# A helical minibinder against an EAL domain-containing protein

The starting design is a 94-residue minibinder that rests three helices against a mostly helical patch on its target, an EAL domain-containing protein from Pseudomonadota. None of these binders has been made or assayed; structures and outcomes alike are computed.

Target: FHLEYQPQVAKGSGLCIGCEALIRARDRDGQVQSPWELLQWLGQAGLMPEVDFWVASQAVRQHLAWSKIGFELPITINISSATLASAEHGRRLLEILARAHGQVSVEITEDALVGDALLTQQWIGKLHALGARVYIDDFGTGFSALSYLHQFPVDGIKIDRSFVLAQREPKGAQVLNGLLRFCETLKLKVVVEGVETREQLDFLQSSSELIIQGWYFSKSLPGEQIPGFVSQRARSALAASED

Starting design: ESYPMRVLRELVRLALELDDEDLMADAMEAIKQLQRIQYRQARRRGFRTRRDRELARFFAEFRDEDDDDDYTEEEFEEMIDDLDRQVKELKKRL

Predicted complex (target, then binder):
């Protein structure tokens, strides 16, 4: 197992402003891929907190390695609802994340919001005290948690690729545009996942700056390649400003 | 939490920390055997509880039968005892 990092690019500026840490493994052919099936078995067995602690530790290590070469970029990690359901597991995660001085933030799924609301609210508050941010992942794909956004002070949401794929149809486009306006009204940061084509990118409209994640800009990269990607985006943006 | 779960938790933690593919494979086999035991118990109960039905749905989706020889509870206990000894030896070296 190792982590790779998928760049998150601001639609308007074209600058890389963050990345998502993704678990990767090599298969028998040496191909890097998600260990999705193994993670499903670990989740069923109740062992996802051990994975979450390892991911957090690796992301903090990556931040510290970047800091040593004068490079900074926010990292977001995925945290399972199982970890958030336990005050002990949550406390341990906070201890790990504290070493990153707010440069490692978390993504949680909507089902974590349905659990113990008081514990989840305390968790978000403690993450904010570290300077970290909290995003809702896969928003709109399962639990209809609109009322929960009112209750929890999350910093943003991630819009699943299924919404991007559905925009080819008029009804799908209306739903996506409605969701984007809703997020704008609540002043939430918005990351749109699964953008693979220029056409998909061009359909996304918001008065707030959208953050784009998908193969249109990049697949996940080894951590050592992230500084170069960020620099290349910055140089491209500078060149486009002319003069 | 149960004795097998304590052993499996430490085994997974160590496999991740050491980047040990063989250790993870051992952990996964034991996890699958534990889940199969729990599934057989839930089936005998007729999948009455919500937990029983969740387990049934999981096995319908993830039925990988490459090696579907079910361990007896005694064989599983021996496997867990062996894994516990491995965990303890690894922790001494760390």
């Amino acid at each position: 197992f190792h982590l790779e990092y998928q760049p998150q690019v601001a639609k308007g500026s074209g600058l890389c402003i963050g990345c998502e840490a993704l678990i990767r493994a090599r298969d028998r052919d040496g191909q890097v891929q998600s260990p999705w099936e193994l993670l499903q078995w670990l989740g069923q067995a109740g062992l996802m907190p051990e994975v979450d602690f390892w991911v957090a530790s690796q992301a903090v290590r990556q931040h510290l390695a970047w800091s040593k070469i004068g490079f900074e970029l926010p990292i977001t990690i995925n945290i399972s609802s199982a970890t958030l359901a336990s005050a002990e597991h949550g406390r341990r995660l906070l201890e790990i994340l504290a070493r990153a001085h707010g440069q490692v933030s978390v993504e949680i799924t909507e089902d974590a919001l349905v659990g113990d609301a008081l514990l989840t609210q305390q968790w978000i508050g403690k993450l904010h005290a570290l300077g970290a941010r909290v995003y809702i992942d896969d928003f709109g794909t399962g639990f209809s948690a609109l009322s929960y956004l009112h209750q929890f002070p999350v910093d943003g949401i991630k819009i699943d690729r299924s919404f991007v794929l559905a925009q080819r149809e008029p009804k799908g486009a209306q739903v996506l545009n409605g969701l984007l306006r809703f997020c704008e009204t609540l002043k939430l940061k918005v990351v749109v996942e699964g953008v693979e084509t220029r056409e998909q990118l061009d359909f996304l409209q918001s008065s707030s700056e959208l953050i784009i994640q998908g193969w249109y800009f990049s697949k996940s990269l080894p951590g050592e390649q992230i500084p170069g990607f960020v620099s290349q985006r910055a140089r491209s943006a500078l060149a486009a400003s002319e003069d | 939490e149960s004795y097998p779960m304590r052993v499996l938790r430490e085994l997974v933690r160590l496999a991740l920390e050491l980047d040990d593919e063989d250790l993870m494979a051992d952990a996964m086999e034991a996890i699958k055997q534990l889940q199969r035991i729990q599934y057989r118990q839930a089936r005998r109960r007729g999948f009455r509880t919500r937990r029983d039905r969740e387990l049934a749905r999981f096995f319908a989706e993830f039925r990988d039968e490459d090696d579907d020889d079910d361990y007896t509870e005694e064989e599983f206990e021996e496997m867990i005892d062996d894994l516990d000894r491995q965990v303890k030896e690894l922790k001494k070296r760390l």

Binder helix 1 runs along target Phe1, Leu42, Leu47, Glu50, Val51 and Trp54, while helices 2 and 3 meet around target Trp41. Substitutions are always in the binder, and each variant is built on and compared with the incumbent, the best design so far.

## Helix 1 and the surrounding contacts

What do p.Leu16Ile, p.Glu17Asp, p.Phe58Leu and p.Asp64Tyr do together?

Result: They are predicted to be strongly deleterious. In helix 1, Ile16 loses leucine's contact with target Val51 and its backbone hydrogen bond to Trp54. In helix 3, Leu58 misses target Gln40. Positions 17 and 64 make little or no contact, and no single culprit is isolated.

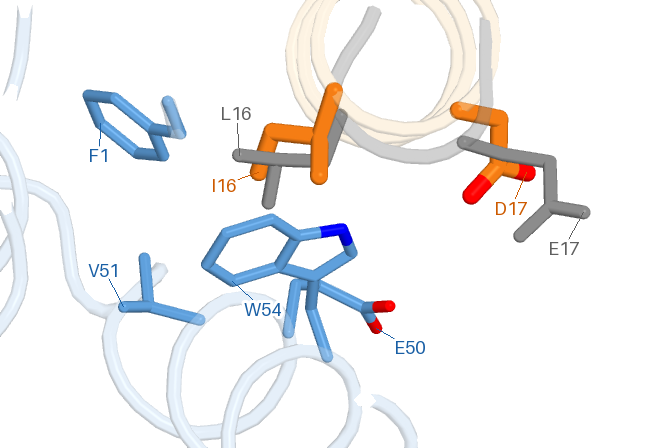
p.Leu16Ile and p.Glu17Asp with target Phe1, Glu50, Val51 and Trp54; close-ups show old side chains gray, new ones orange and target residues blue. The close-ups each come from a single predicted structure, whose polar contacts are dashed; a bond that most other predictions lack is treated as absent in the text.

How does the combination of p.Arg9Pro, p.Asp19Trp, p.Met24Tyr and p.Met28Tyr fare?

Result: It is predicted to be severely damaging, and no reliable binding mode emerges. Proline may disrupt helix 1, and it removes Arg9's salt bridge to target Glu50. Tyrosine may also fit poorly where Met28 lay against target Leu38, Trp41 and Leu42.

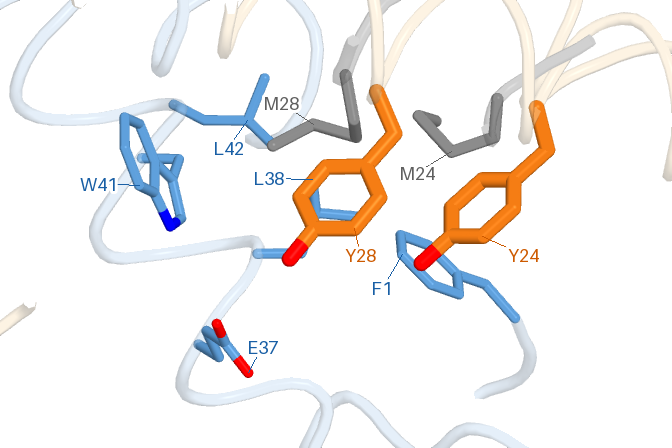
p.Met28Tyr and p.Met24Tyr with target Phe1, Glu37, Leu38, Trp41 and Leu42.

## Helix 3 and the target's Gln40–Gln44 stretch

What about p.Phe58Leu alone?

Result: This substitution is predicted to be tolerated. Leucine covers target Gln40, Trp41 and Gln44 as phenylalanine did, so an aromatic ring seems unnecessary. The first variant's loss therefore probably involves its other substitutions. Phe58 stays.

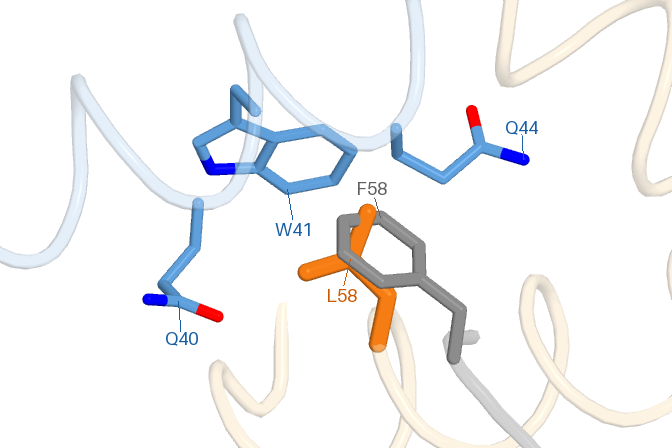
p.Phe58Leu with target Gln40, Trp41 and Gln44.

And p.Phe58Val?

Result: Valine is predicted to be deleterious. It touches only target Gln44, and binder Phe59 and Phe62 lose target Trp41 and Trp36, respectively. This short, β-branched side chain probably lacks the reach of leucine or phenylalanine.

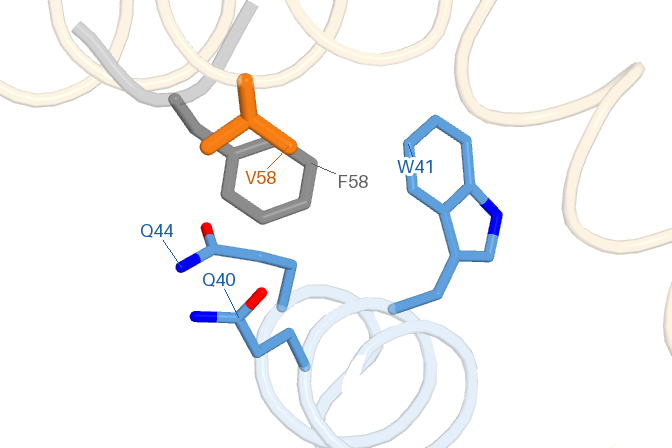
p.Phe58Val with target Gln40, Trp41 and Gln44.

## Around target Leu47 and Trp41

What follows from p.Met5Ala, early in helix 1?

Result: The change is predicted to be damaging. Met5 rested on target Leu47, whereas alanine only grazes Trp41. The binder shifts, losing the Arg9 salt bridge and Leu16 hydrogen bond, which suggests that methionine's long nonpolar side chain helps position the helix.

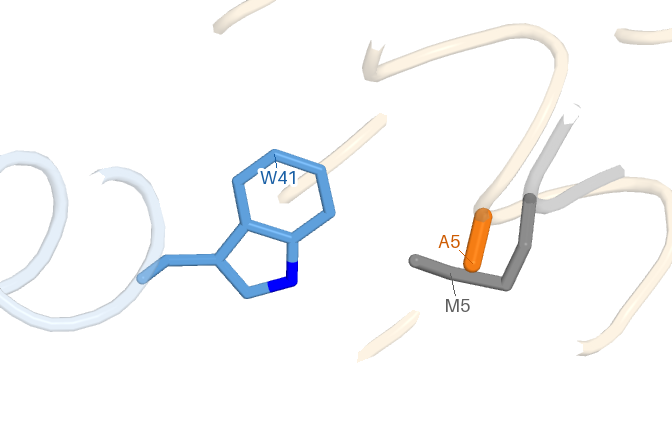
p.Met5Ala with target Trp41, the old binder laid onto the new pose.

What is the effect of p.Val12Ile, p.Gln35Trp, p.Phe58Glu and p.Phe62Arg?

Result: The set is predicted to be highly deleterious, leaving the binder's placement uncertain. All four positions touched the target. Charges replace two helix 3 rings that lay against target Trp41, plausibly sacrificing nonpolar packing.

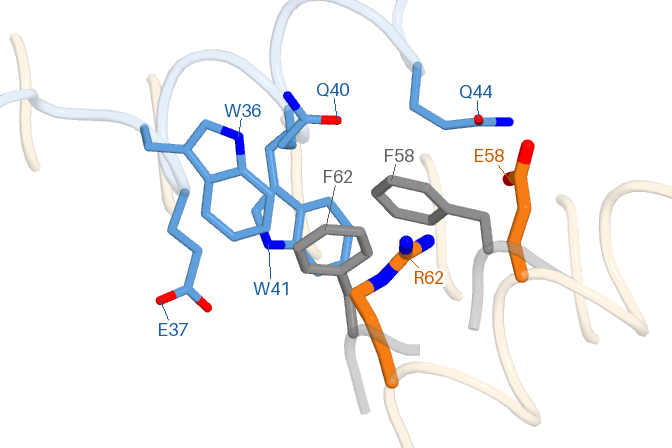
p.Phe62Arg and p.Phe58Glu with target Trp36, Glu37, Gln40, Trp41 and Gln44, the variant laid onto the earlier design's pose.

How about p.Met5Arg, p.Arg9Lys, p.Leu16Tyr and p.Arg51Ala?

Result: Together they are predicted to be very damaging, with no dependable complex. Three helix 1 contacts change at once. A charge at position 5 may suit target Leu47 poorly, but its share of the loss is unknown.

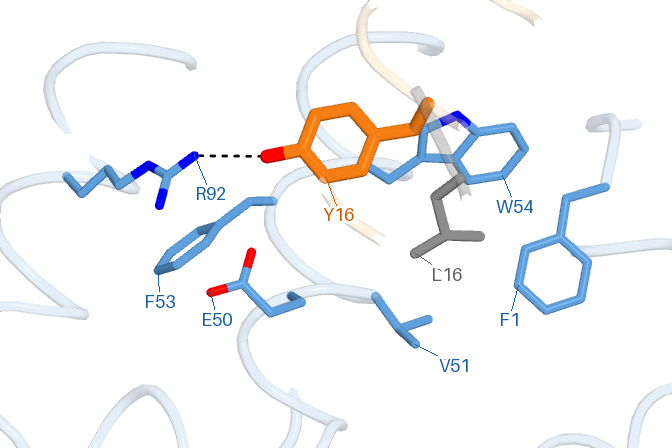
p.Leu16Tyr with target Phe1, Glu50, Val51, Phe53, Trp54 and Arg92.

What does p.Gln35Met do in helix 2?

Result: It is predicted to be beneficial, and the variant becomes the incumbent. Glutamine touched only target Trp41; methionine also reaches Gln44 and Ala45. A flexible, nonpolar side chain probably fills this spot better than an amide. Binder Arg51 also gains a hydrogen bond to the backbone of target Gln44.

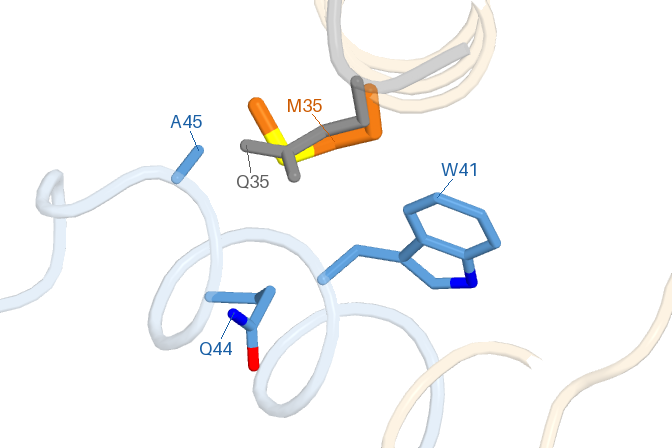
p.Gln35Met with target Trp41, Gln44 and Ala45.

What comes of adding p.Leu11Ala, p.Ile31Val, p.Phe59Met and p.Glu61Arg?

Result: The group is predicted to be advantageous, and all four carry forward. In helix 2, Val31 contacts target Trp41 where isoleucine touched Leu47. Met59 keeps phenylalanine's contact with that tryptophan, Arg61 brushes target Trp36, and position 11 stays off the interface. The fit around Trp41 may improve, but no one substitution can take the credit.

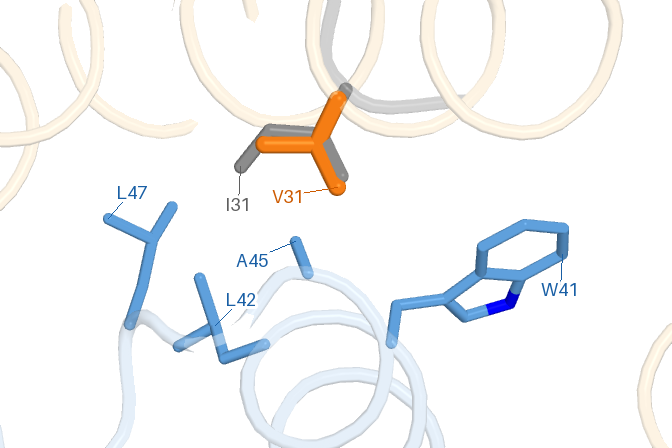
p.Ile31Val with target Trp41, Leu42, Ala45 and Leu47.

## The rim and centre of the interface

Does p.Glu17Leu in helix 1 change anything?

Result: It is predicted to be neutral and is not kept. Both side chains merely skim target Trp54, probably too lightly for extra hydrophobicity to matter.

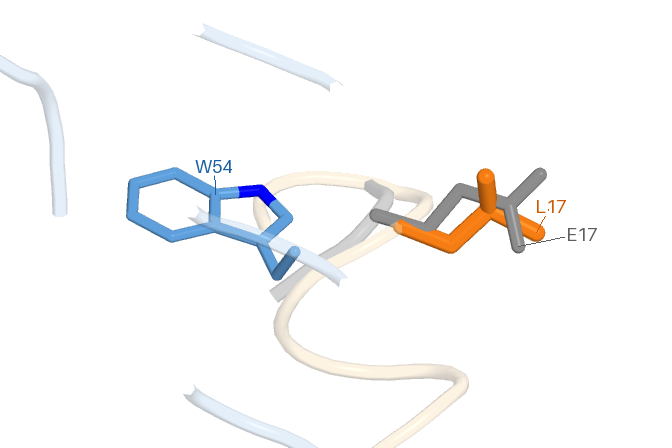
p.Glu17Leu with target Trp54.

How do p.Val12Trp, p.Met35Ile, p.Arg51His and p.Phe58Thr perform?

Result: They are predicted to be strongly damaging. Trp12 extends beyond target Leu42 to Phe1 and Leu38, and Ile35 keeps methionine's partners. However, His51 loses arginine's hydrogen bond, and Thr58, though hydrogen-bonded to target Gln44, gives up Gln40 and Trp41. The resemblance to Val58 makes threonine a suspect.

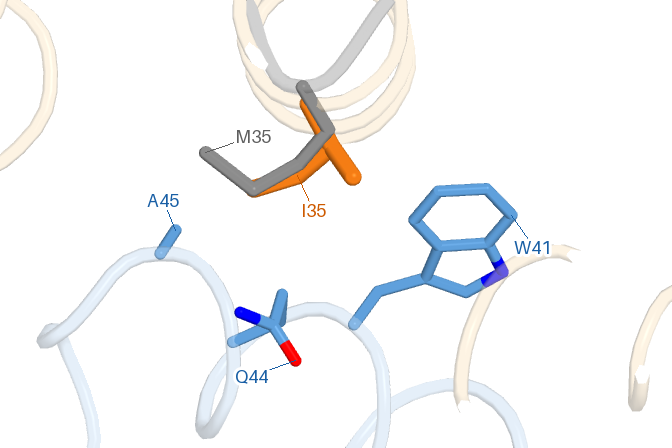
p.Met35Ile with target Trp41, Gln44 and Ala45.

What happens with p.Met59Tyr in helix 3?

Result: Tyrosine is predicted to be deleterious. Both residues lie against target Trp41, so the contacts do not explain the loss.

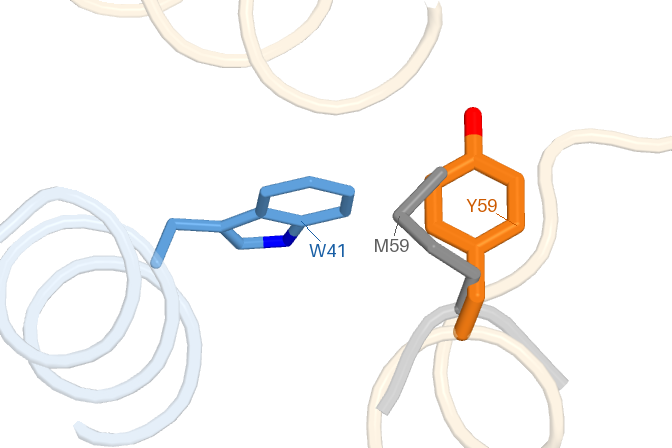
p.Met59Tyr with target Trp41.

What about p.Leu8Val, p.Leu16Trp, p.Lys32Ala and p.Phe62Gly?

Result: This variant is predicted to be severely deleterious and has no credible docked arrangement. Ala32 and Gly62 remove side chains that covered target Trp41, glycine may loosen helix 3, and Trp16 may crowd its site. These possibilities cannot be separated.

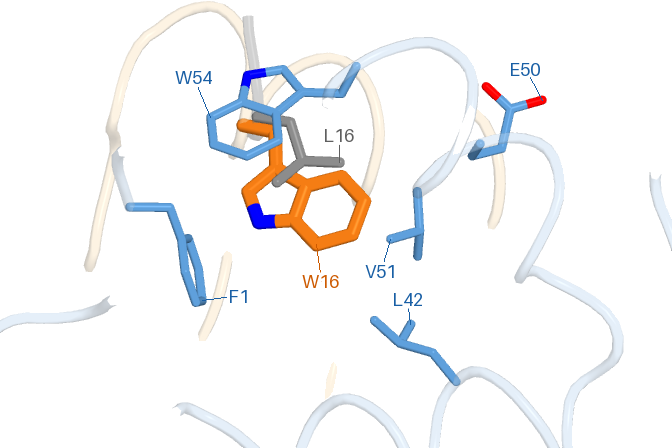
p.Leu16Trp with target Phe1, Leu42, Glu50, Val51 and Trp54.

How does p.Arg51Leu in helix 3 fare?

Result: It is predicted to be tolerated, though the incumbent stands. Leucine makes no lasting contact, so arginine's hydrogen bond to the target Gln44 backbone appears dispensable.

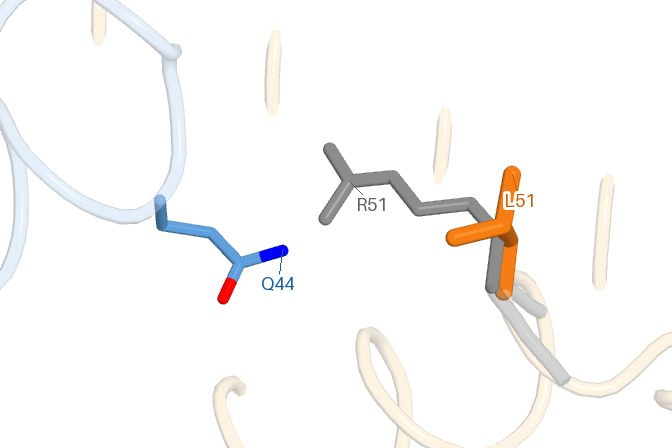
p.Arg51Leu with target Gln44.

What does p.Leu16Phe do on its own?

Result: The swap is predicted to be neutral, and Leu16 remains. Phenylalanine retains target Phe1, Val51 and Trp54, including the backbone hydrogen bond, and adds Ile23. This hydrophobic site apparently has room for a ring without rewarding it.

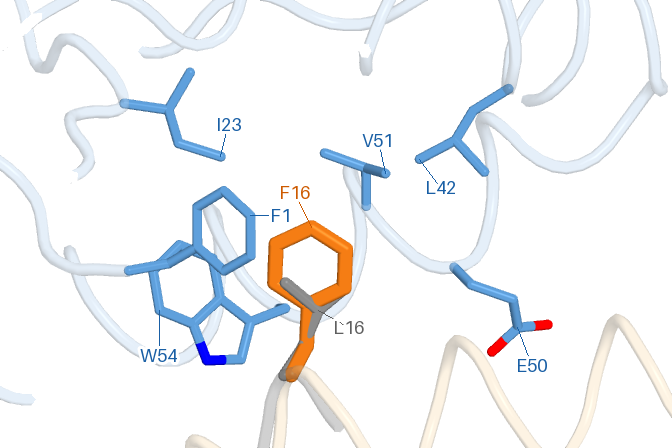
p.Leu16Phe with target Phe1, Ile23, Leu42, Glu50, Val51 and Trp54.

## Helices 2 and 3 and their neighbours

What results from p.Met28Val, p.Val31Lys, p.Lys32His and p.Phe58Arg?

Result: The four are predicted to be highly damaging. Val28 keeps only target Leu38, Lys31 still touches Trp41, and His32 loses contact. Arg58 trades its packing for a salt bridge to target Glu37, and the binder shifts. The new charge pair seemingly cannot offset the thinner cover on Trp41.

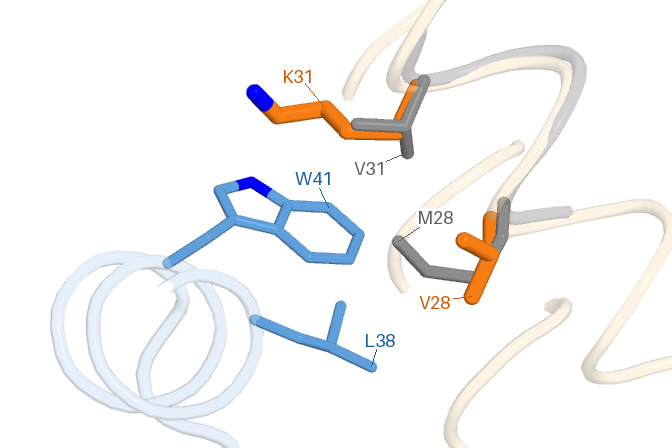
p.Met28Val and p.Val31Lys with target Leu38 and Trp41, the old binder laid onto the new pose.

Does p.Arg61His in helix 3 matter?

Result: Histidine is predicted to be neutral and is not adopted. Arginine's faint contact with target Trp36 disappears, suggesting that it contributes little.

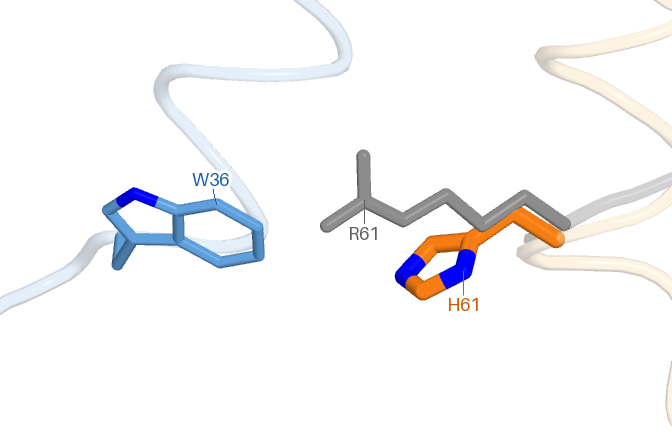
p.Arg61His with target Trp36.

How do p.Arg9Thr, p.Lys32Ser, p.Glu54Ala and p.Phe58Ser fare?

Result: They are predicted to be strongly deleterious. Thr9 keeps target Leu47 but loses Glu50, both serines leave target Trp41, and Ala54 drops a slight contact with target Gln44. The binder moves, perhaps because the shorter side chains together cannot hold it in place.

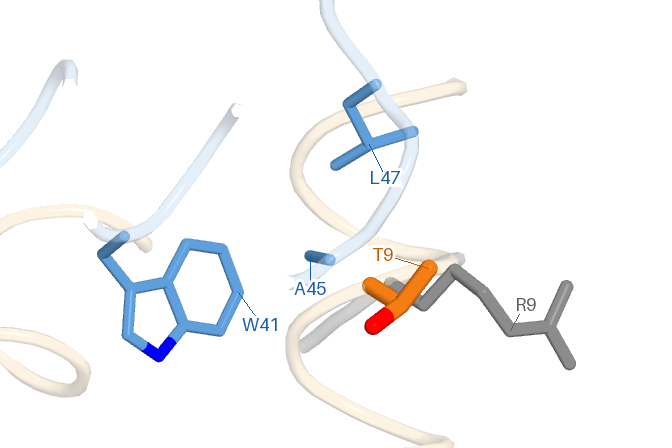
p.Arg9Thr with target Trp41, Ala45 and Leu47, the old binder laid onto the new pose.

## What this target wants

The best design carries p.Leu11Ala, p.Ile31Val, p.Gln35Met, p.Phe59Met and p.Glu61Arg. It is predicted to be strongly advantageous relative to the start, with a confidently modelled interface.

Final design: ESYPMRVLREAVRLALELDDEDLMADAMEAVKQLMRIQYRQARRRGFRTRRDRELARFMARFRDEDDDDDYTEEEFEEMIDDLDRQVKELKKRL

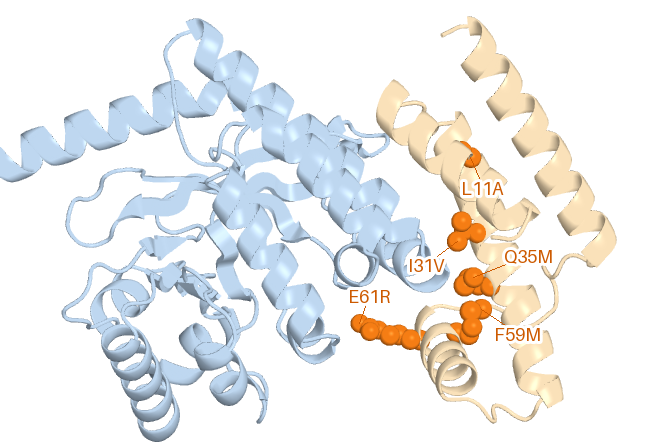
The final complex, with the target pale blue, the binder pale orange and side chains that differ from the start as orange spheres.

The predictions favor a largely nonpolar collar around target Trp41, formed by binder Met28, Val31, Lys32, Met35, Phe58, Met59 and Phe62. They prefer methionine to glutamine at 35 and to tyrosine at 59, and phenylalanine or leucine to valine at 58. The case for keeping Met28, Lys32 and Phe62 rests on their contacts and on combined variants.

In helix 1, they favor the reach of Met5 toward target Leu47, and leucine or phenylalanine at 16 against target Phe1, Val51 and Trp54. Binder Arg9 and Val12 complete this face, while positions 17, 51 and 61 accept the single changes tried.

They argue against shortening binder residues 5 or 58 and, less certainly, against putting charges or small polar groups in place of the hydrophobic contacts.